The target is ArdR, an antirestriction protein from Pseudomonadota; the sequence shown may be one domain of it. The binding site spans several strands, a bit of helix and the neighbouring loops.

Target sequence: MTQLIEALRATATRWRAGNQEHPGGVVLVWEGEVYGWKNELRDPESERPGTYAVDKAGVVFKAEGGDNYNGAKAWVAVDPDGR

The starting design is an 86-residue minibinder: QQQQHLSIQEIVNFATQQLQQMEQENPELFAEDEDEVDLLAALTPKLLRAALFERARKIAKKIREKYPGSKKLKKRVKRILKKLAQ

Modelled complex:
């Protein structure tokens, strides 16, 4: 868990460094690679379950529930103490 | 037919082609939104499938908002999503 979170944060930071015209929001990551960005954490149904979103503060969210046709049901914070 | 599986490359090629055709026919559904970026230039098929899924879901929502009576547009985007879900 900690290594995954660290890798996601590093990946998001690298993307943000090259895409400063899109500040804040969340960086969308699938299987370790960035595929998008949104101005805020929203619309879990637009993402496949298992997608990660990383905000500017480094908080990691996982798209949970749903299915590959309907998209995810919710963004759930990934927290070592609560997961 | 039900047993045949498309490769991930075939799936993403299909979705890309269909979305490009839809954009040519109904460009207003694809209006650029500064509040989002997707990376359809991504090089791997699995990453591209994730990005194409997001785009298709966005287009499906816009079809329901702008063209709620269009069975043609709704069926076309559902077909794309069905392929991407495989």
């Amino acid at each position: 868990m900690t290594q995954l979170i660290e890798a996601l944060r590093a990946t998001a930071t690298r993307w943000r460094a090259g895409n400063q015209e899109h500040p804040g929001g969340v960086v969308l990551v699938w299987e370790g690679e960035v595929y998008g960005w949104k101005n805020e954490l929203r619309d879990p149904e637009s993402e496949r379950p298992g997608t990660y979103a990383v905000d500017k503060a480094g908080v990691v969210f996982k798209a949970e529930g749903g299915d590959n046709y309907n998209g995810a049901k919710a963004w759930v914070a990934v927290d070592p103490d609560g997961r | 037919q039900q047993q045949q599986h498309l490769s991930i490359q075939e799936i993403v090629n299909f979705a890309t082609q269909q979305l490009q055709q839809m954009e040519q026919e109904n460009p207003e559904l694809f209006a650029e939104d500064e509040d989002e970026v997707d990376l359809l230039a991504a090089l791997t098929p699995k990453l591209l499938r994730a990005a194409l899924f997001e785009r298709a879901r966005k287009i499906a929502k816009k079809i329901r908002e702008k063209y709620p009576g269009s069975k043609k547009l709704k069926k076309r985007v559902k077909r794309i999503l069905k392929k991407l879900a495989q």

A binder loop runs along the target from Tyr35 to Asn39, making backbone hydrogen bonds. The binder's second helix crosses target Trp30, Tyr35 and Arg48, and its third meets target Tyr69. All structures and binding outcomes here are computed predictions, not assay results. Each round makes swaps in the best binder so far, called the baseline.

Q: What is the verdict on A50Y, K78F and L81I: tighter, looser or the same?

A: Far looser, by prediction, so the baseline stays. The complex cannot be modelled reliably, leaving the new contacts unknown. Binder Ala50 sits against target Trp30 and Tyr35, where tyrosine may not fit, though the two third-helix swaps near target Tyr69 could also contribute.

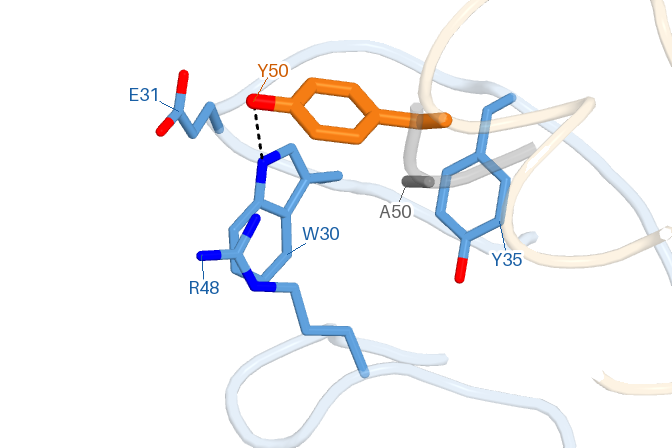
A50Y beside target Trp30, Tyr35 and Arg48, with the old side chain gray, the new one orange and target residues blue. Each close-up shows one of several predicted models, with close polar atoms joined by dashes; the text follows the consensus of the predictions, so the two can differ.

Q: Following E34S, K46N and F53N, how does the binder compare with the baseline?

A: It is predicted to bind far worse. Binder Phe53, on the second helix, nestles between the target's Ser46–Arg48 stretch and its Tyr69 loop; asparagine hardly reaches them. K46N also removes a salt bridge to target Glu31, while binder position 34 stays peripheral. Lost aromatic packing is a plausible cause.

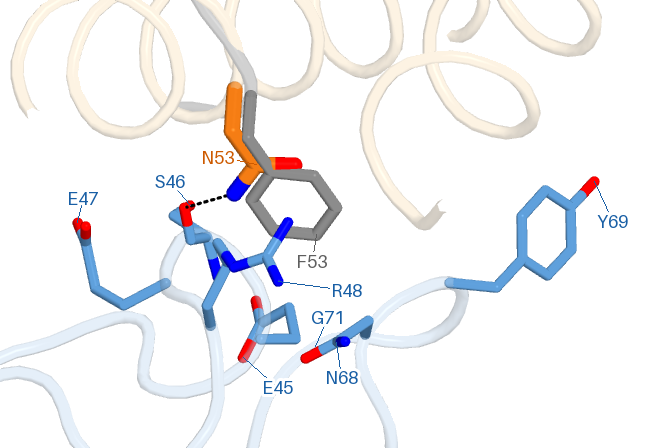
F53N among target Glu47, Arg48, Asn68 and Tyr69.

Q: Would the binder bind better or worse after V37W and L47F?

A: Far worse, the prediction says, and no dependable bound structure emerges. Binder Val37 lies against target His22 and Trp37, and binder Leu47 against target Glu33 through Tyr35. Larger rings may crowd either spot.

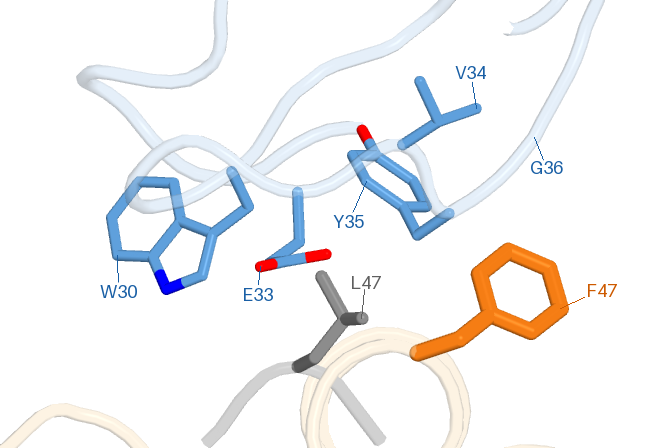
L47F near target Trp30, Glu33, Val34 and Tyr35.

Q: Do D35E and K82R make binding tighter, looser or the same?

A: Tighter, as modelled, and both swaps enter the baseline. In the binder's loop, Glu35 keeps the backbone hydrogen bonds to target Asn39 and Arg42. Its longer side chain trades a hydrogen bond with the former for a salt bridge with the latter. Binder Arg82 rests on target Tyr69 as lysine did. Neither swap can be credited alone.

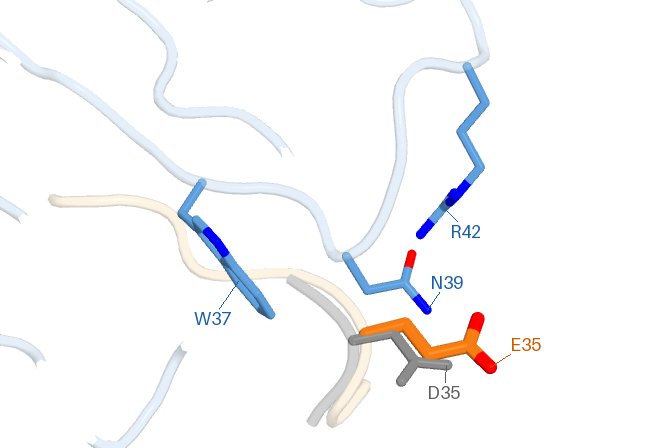
D35E beside target Trp37, Asn39 and Arg42.

Q: After A50V, E54S and K78R, how does the binder measure up to the baseline?

A: It is predicted to bind better, and all three carry forward. Binder Val50 keeps contact with target Trp30 and Tyr35 and also reaches target Arg48. E54S gives up a salt bridge to target Lys38, but replaces a close negative charge beside target Glu47 with a hydrogen bond. Fuller packing and less repulsion may both help. Binder Arg78 only grazes target Tyr69.

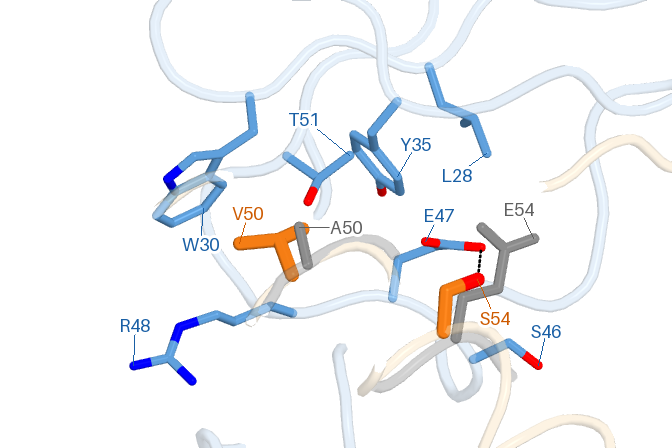
E54S and A50V with target Trp30, Tyr35, Glu47 and Arg48.

Q: Would D38Y, L39P and L47A leave binding better or worse?

A: Better, by prediction, making this the new baseline. Where aspartate made little contact, binder Tyr38 lies across target Leu28, Tyr35 and Gly36 and hydrogen-bonds to target Glu47. Binder Pro39, lacking an amide hydrogen, loses the backbone bond to target Tyr35, and binder Ala47 touches only target Glu33. Nearby, binder Leu43 gains contact with target Tyr35. The new packing seems to outweigh the losses.

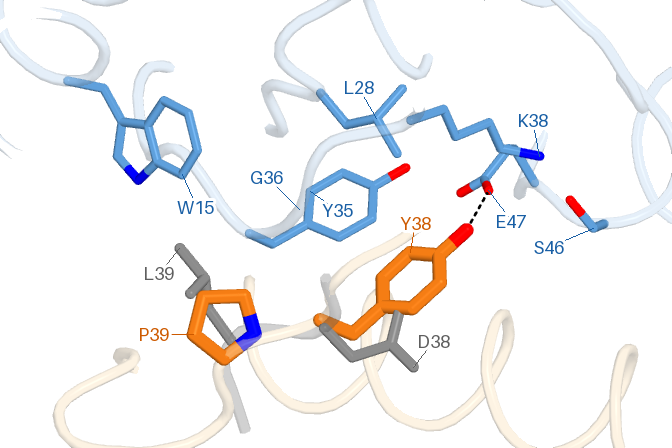
D38Y and L39P with target Leu28, Tyr35, Gly36 and Glu47.

Q: Tighter, looser or the same with K46E, R49D and L84W?

A: Looser, as computed, so the baseline stands. Binder Asp49 turns a repulsion with target Arg48 into a salt bridge. However, binder Trp84 loses a backbone hydrogen bond to that arginine and meets target Asn68, which binder Ala85 no longer does. Binder position 46 stays marginal. A new charge pair evidently does not guarantee a gain.

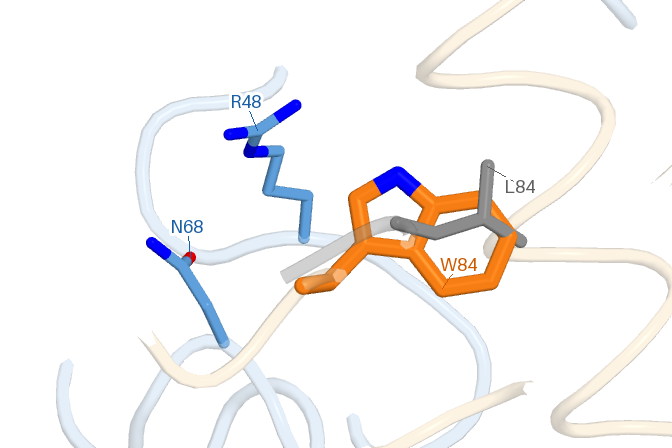
L84W beside target Arg48 and Asn68.

Q: Following E35H, V50A and F53V, how does binding compare with the baseline?

A: It is predicted to be far worse. Binder His35 loses the salt bridge to target Arg42, and binder Ala50 falls short of target Arg48. Of the phenylalanine's broad footprint, binder Val53 retains only target Arg48. Shrinking two neighbouring helix side chains probably hollows out the interface.

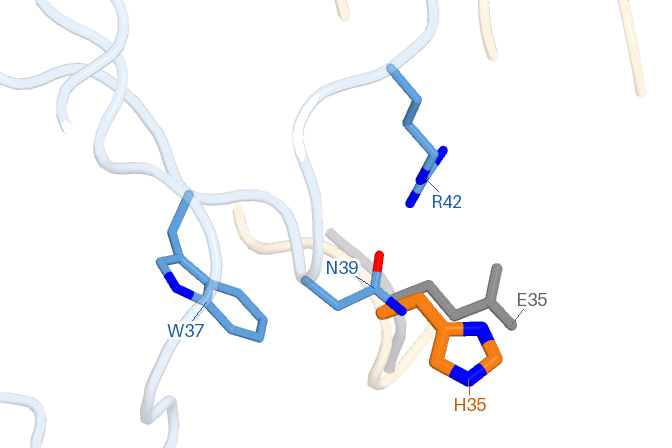
E35H near target Trp37, Asn39 and Arg42.

Q: Would the binder do better or worse with A47P, R57M and L81E?

A: Neither; predicted binding is similar, and the baseline is kept. Binder Pro47 still touches target Glu33. Binder Met57 stays against target Ser46 and Asn70 without arginine's hydrogen bonds, and binder Glu81 leaves target Tyr69. New hydrogen bonds from binder Arg78 to target Tyr69 and Asn70 may compensate.

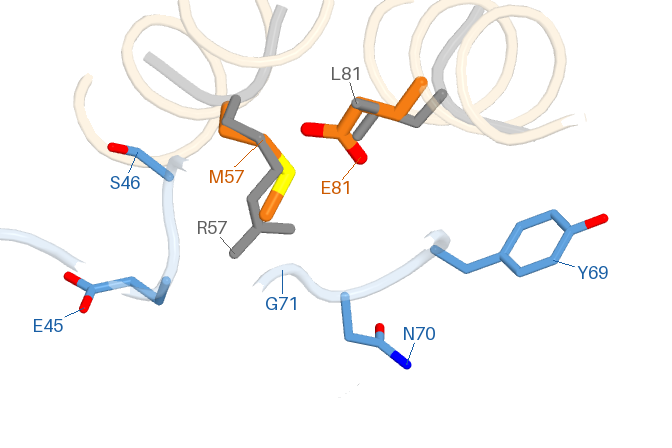
R57M and L81E with target Ser46, Tyr69 and Asn70.

Q: What is the call on T44F, R49W and F53R: tighter, looser or the same?

A: Looser, in the model. Binder Phe44 loses threonine's side-chain hydrogen bond to target Glu33, while binder Trp49 settles against target Arg48. Binder Arg53 exchanges the ring's packing for hydrogen bonds to the target backbone, which may be poor repayment for burying a charge.

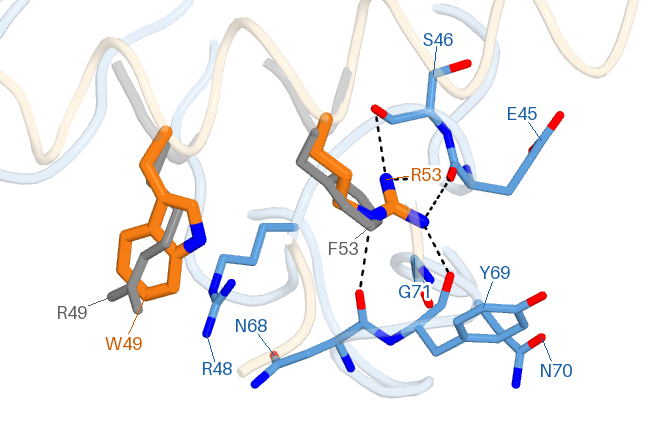
F53R and R49W among target Ser46, Arg48, Asn68 and Tyr69.

Q: With E35G and S54R, how does the binder compare with the baseline?

A: It is expected to bind comparably, and neither swap is kept. Binder Gly35 loses the salt bridge to target Arg42 but preserves the backbone bonds. Binder Arg54 pairs with target Glu47 and reaches target Leu28, though it nears the positive target Lys38. Meanwhile, binder Tyr38 slips off target Leu28 and Tyr35. Gains and losses may cancel.

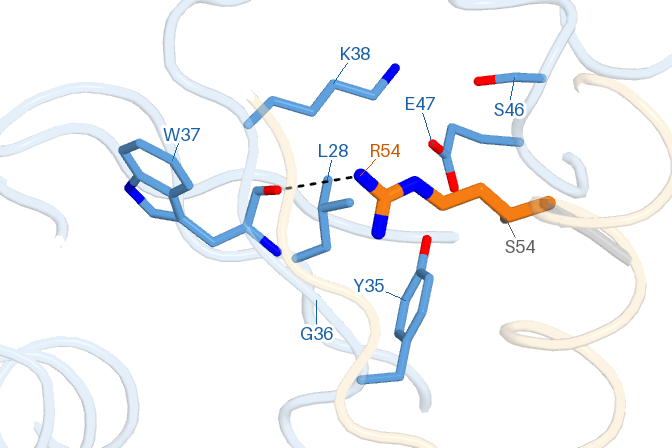
S54R near target Leu28, Trp37, Lys38 and Glu47.

Q: Would binding be better or worse after I8E, N13D and V50H?

A: Far worse, by prediction, and the contacts do not readily explain it. Binder His50 keeps valine's partners and adds a hydrogen bond to target Trp30. Burying a larger, polar ring may be costly. The first-helix swaps make no lasting target contact, but could disturb the binder's fold.

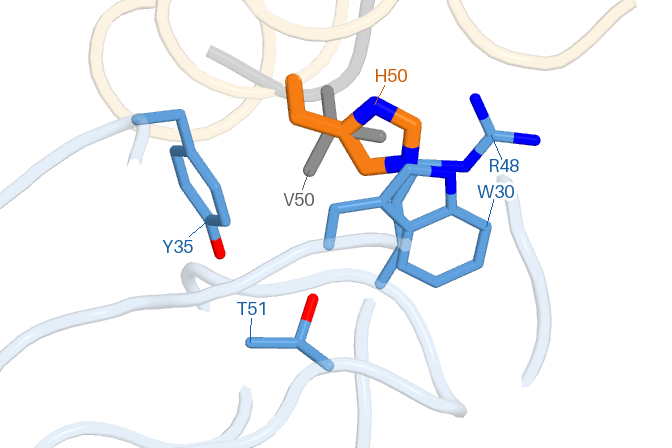
V50H among target Trp30, Tyr35, Arg48 and Thr51.

Q: Is binding tighter, looser or the same with A47Q and R57K?

A: About the same, as modelled, so the baseline remains. Binder Gln47 adds a hydrogen bond to the backbone of target Trp30 and contact with target Tyr35. Binder Lys57 still meets target Ser46 and bonds to target Asn70, though no longer to target Glu45. Both positions appear to allow some variety.

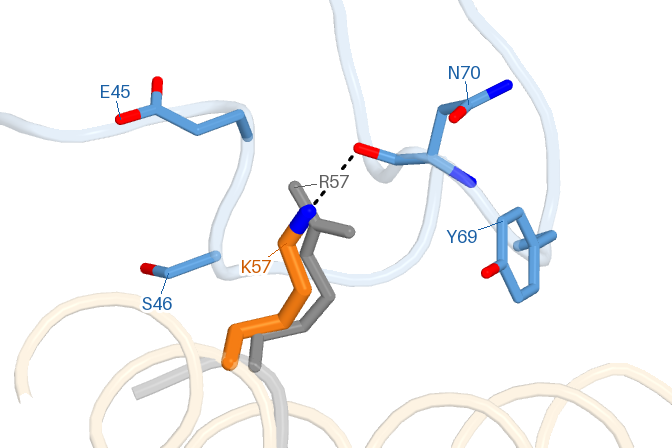
R57K beside target Glu45, Ser46 and Asn70.

Q: Following E36D, Y38D and R49Y, where does the binder stand against the baseline?

A: It is predicted to bind worse. Binder Asp36 retains the salt bridges to target Lys38 and Arg42, and binder Tyr49 merely brushes target Arg48. The likeliest cost is Y38D, which gives up the ring's packing and its hydrogen bond to target Glu47.

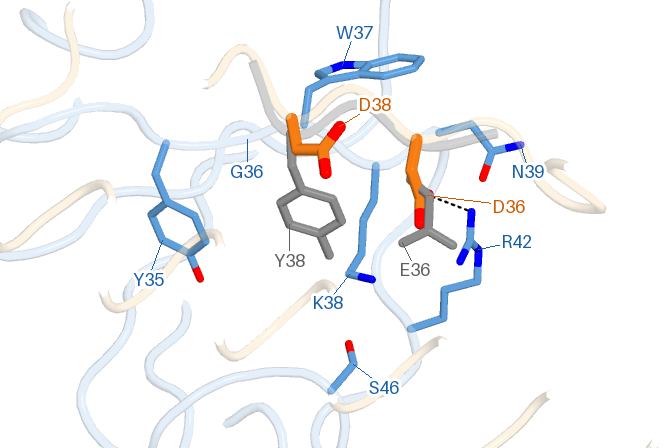
Y38D and E36D with target Tyr35, Gly36, Lys38 and Arg42.

Q: Would E34F, R57H and A85H make the binder bind better or worse?

A: Far worse, the model suggests. Binder Phe34 remains peripheral, binder His85 keeps alanine's partners, and binder His57 bonds to the backbone of target Tyr69 instead of target Glu45 and Asn70. Binder Leu84 loses its bond to target Arg48. These modest shifts leave the size of the drop unexplained.

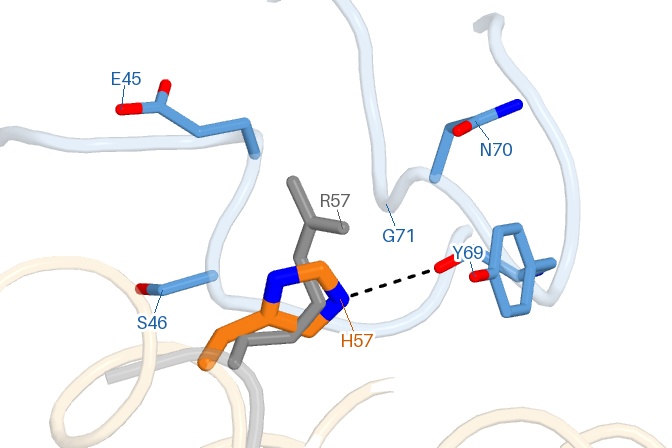
R57H near target Glu45, Ser46, Tyr69 and Asn70.

Q: What is the verdict on E36F, A42R and A47W: tighter, looser or the same?

A: Far looser, as computed. Binder Phe36 abandons the salt bridges to target Lys38 and Arg42 for target Trp15, His22 and Trp37. Binder Trp47 reaches target Trp30, while binder Arg42 finds no stable partner. Binder Tyr38 also loses its hydrogen bond to target Glu47, suggesting that the added bulk unseats the loop.

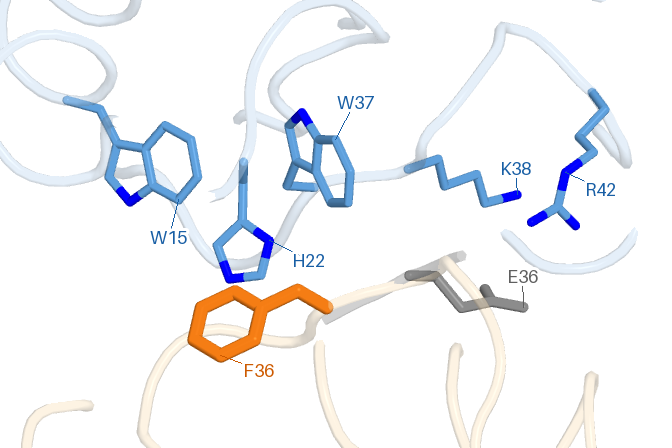
E36F with target Trp15, His22, Trp37, Lys38 and Arg42.

Q: After E35Q, Y38L and F53Y, how does binding compare with the baseline?

A: It is predicted to be worse. Binder Gln35 loses the salt bridge to target Arg42, and binder Leu38 touches only target Tyr35. Binder Tyr53 gains hydrogen bonds to the target backbone, but both it and binder Leu81 lose contact with target Tyr69. Reduced packing at either site could be responsible.

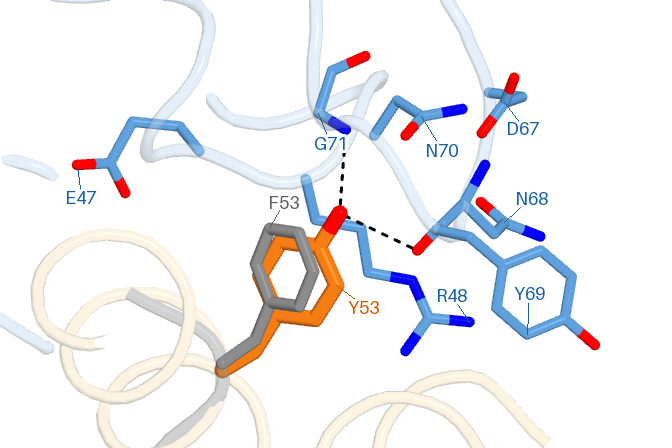
F53Y among target Arg48, Asn68, Tyr69 and Gly71.

Q: Would the binder bind better or worse after E35G, P39N and L81V?

A: Neither; it is expected to be similar, and the baseline holds. Binder Gly35 again keeps its backbone bonds without the salt bridge. Binder Asn39 restores the backbone bond to target Tyr35, perhaps offsetting that loss, and binder Val81 still meets target Tyr69.

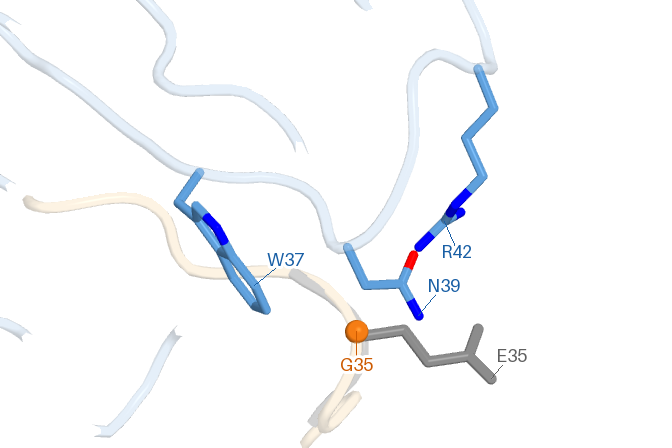
E35G beside target Trp37, Asn39 and Arg42.

The best design carries D35E, D38Y, L39P, L47A, A50V, E54S, K78R and K82R. It is predicted to bind far better than the start, with a confidently modelled interface.

Final sequence: QQQQHLSIQEIVNFATQQLQQMEQENPELFAEDEEEVYPLAALTPKALRVALFSRARKIAKKIREKYPGSKKLKKRVRRILRKLAQ

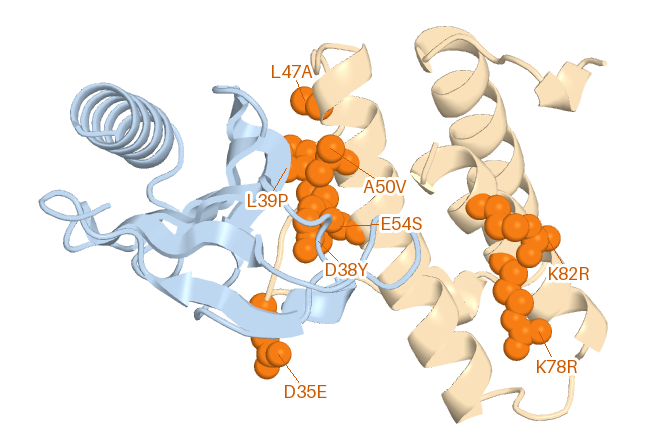
The final complex, with the target pale blue, the binder pale orange and side chains that differ from the start as orange spheres.

The predictions favor a binder loop that hydrogen-bonds to the backbone of target Trp37 and Asn39, with an acid at binder position 36 facing target Lys38 and Arg42, and a tyrosine at 38 covering target Leu28 and Tyr35. Glutamate suits binder position 35, though its salt bridge appears dispensable.

On the binder's second helix, they favor a compact hydrophobic residue such as valine at 50, phenylalanine at 53 between target Arg48 and Tyr69, and a partner for target Glu47, such as serine, at 54. Binder position 57 accepts long, flexible arginine, lysine or methionine. The third helix completes the interface against target Asn68 and Tyr69, with a backbone bond from binder Leu84 to target Arg48.

Because swaps come in groups, the cautions are inferences too. Predicted binding falls in designs with rings at binder positions 47 or 50, large aromatics at 36 or 37, histidine at 57, or replacements for binder Tyr38, Arg49 or Phe53. Above all, the predictions favor keeping snug aromatic packing over trading it for extra hydrogen bonds.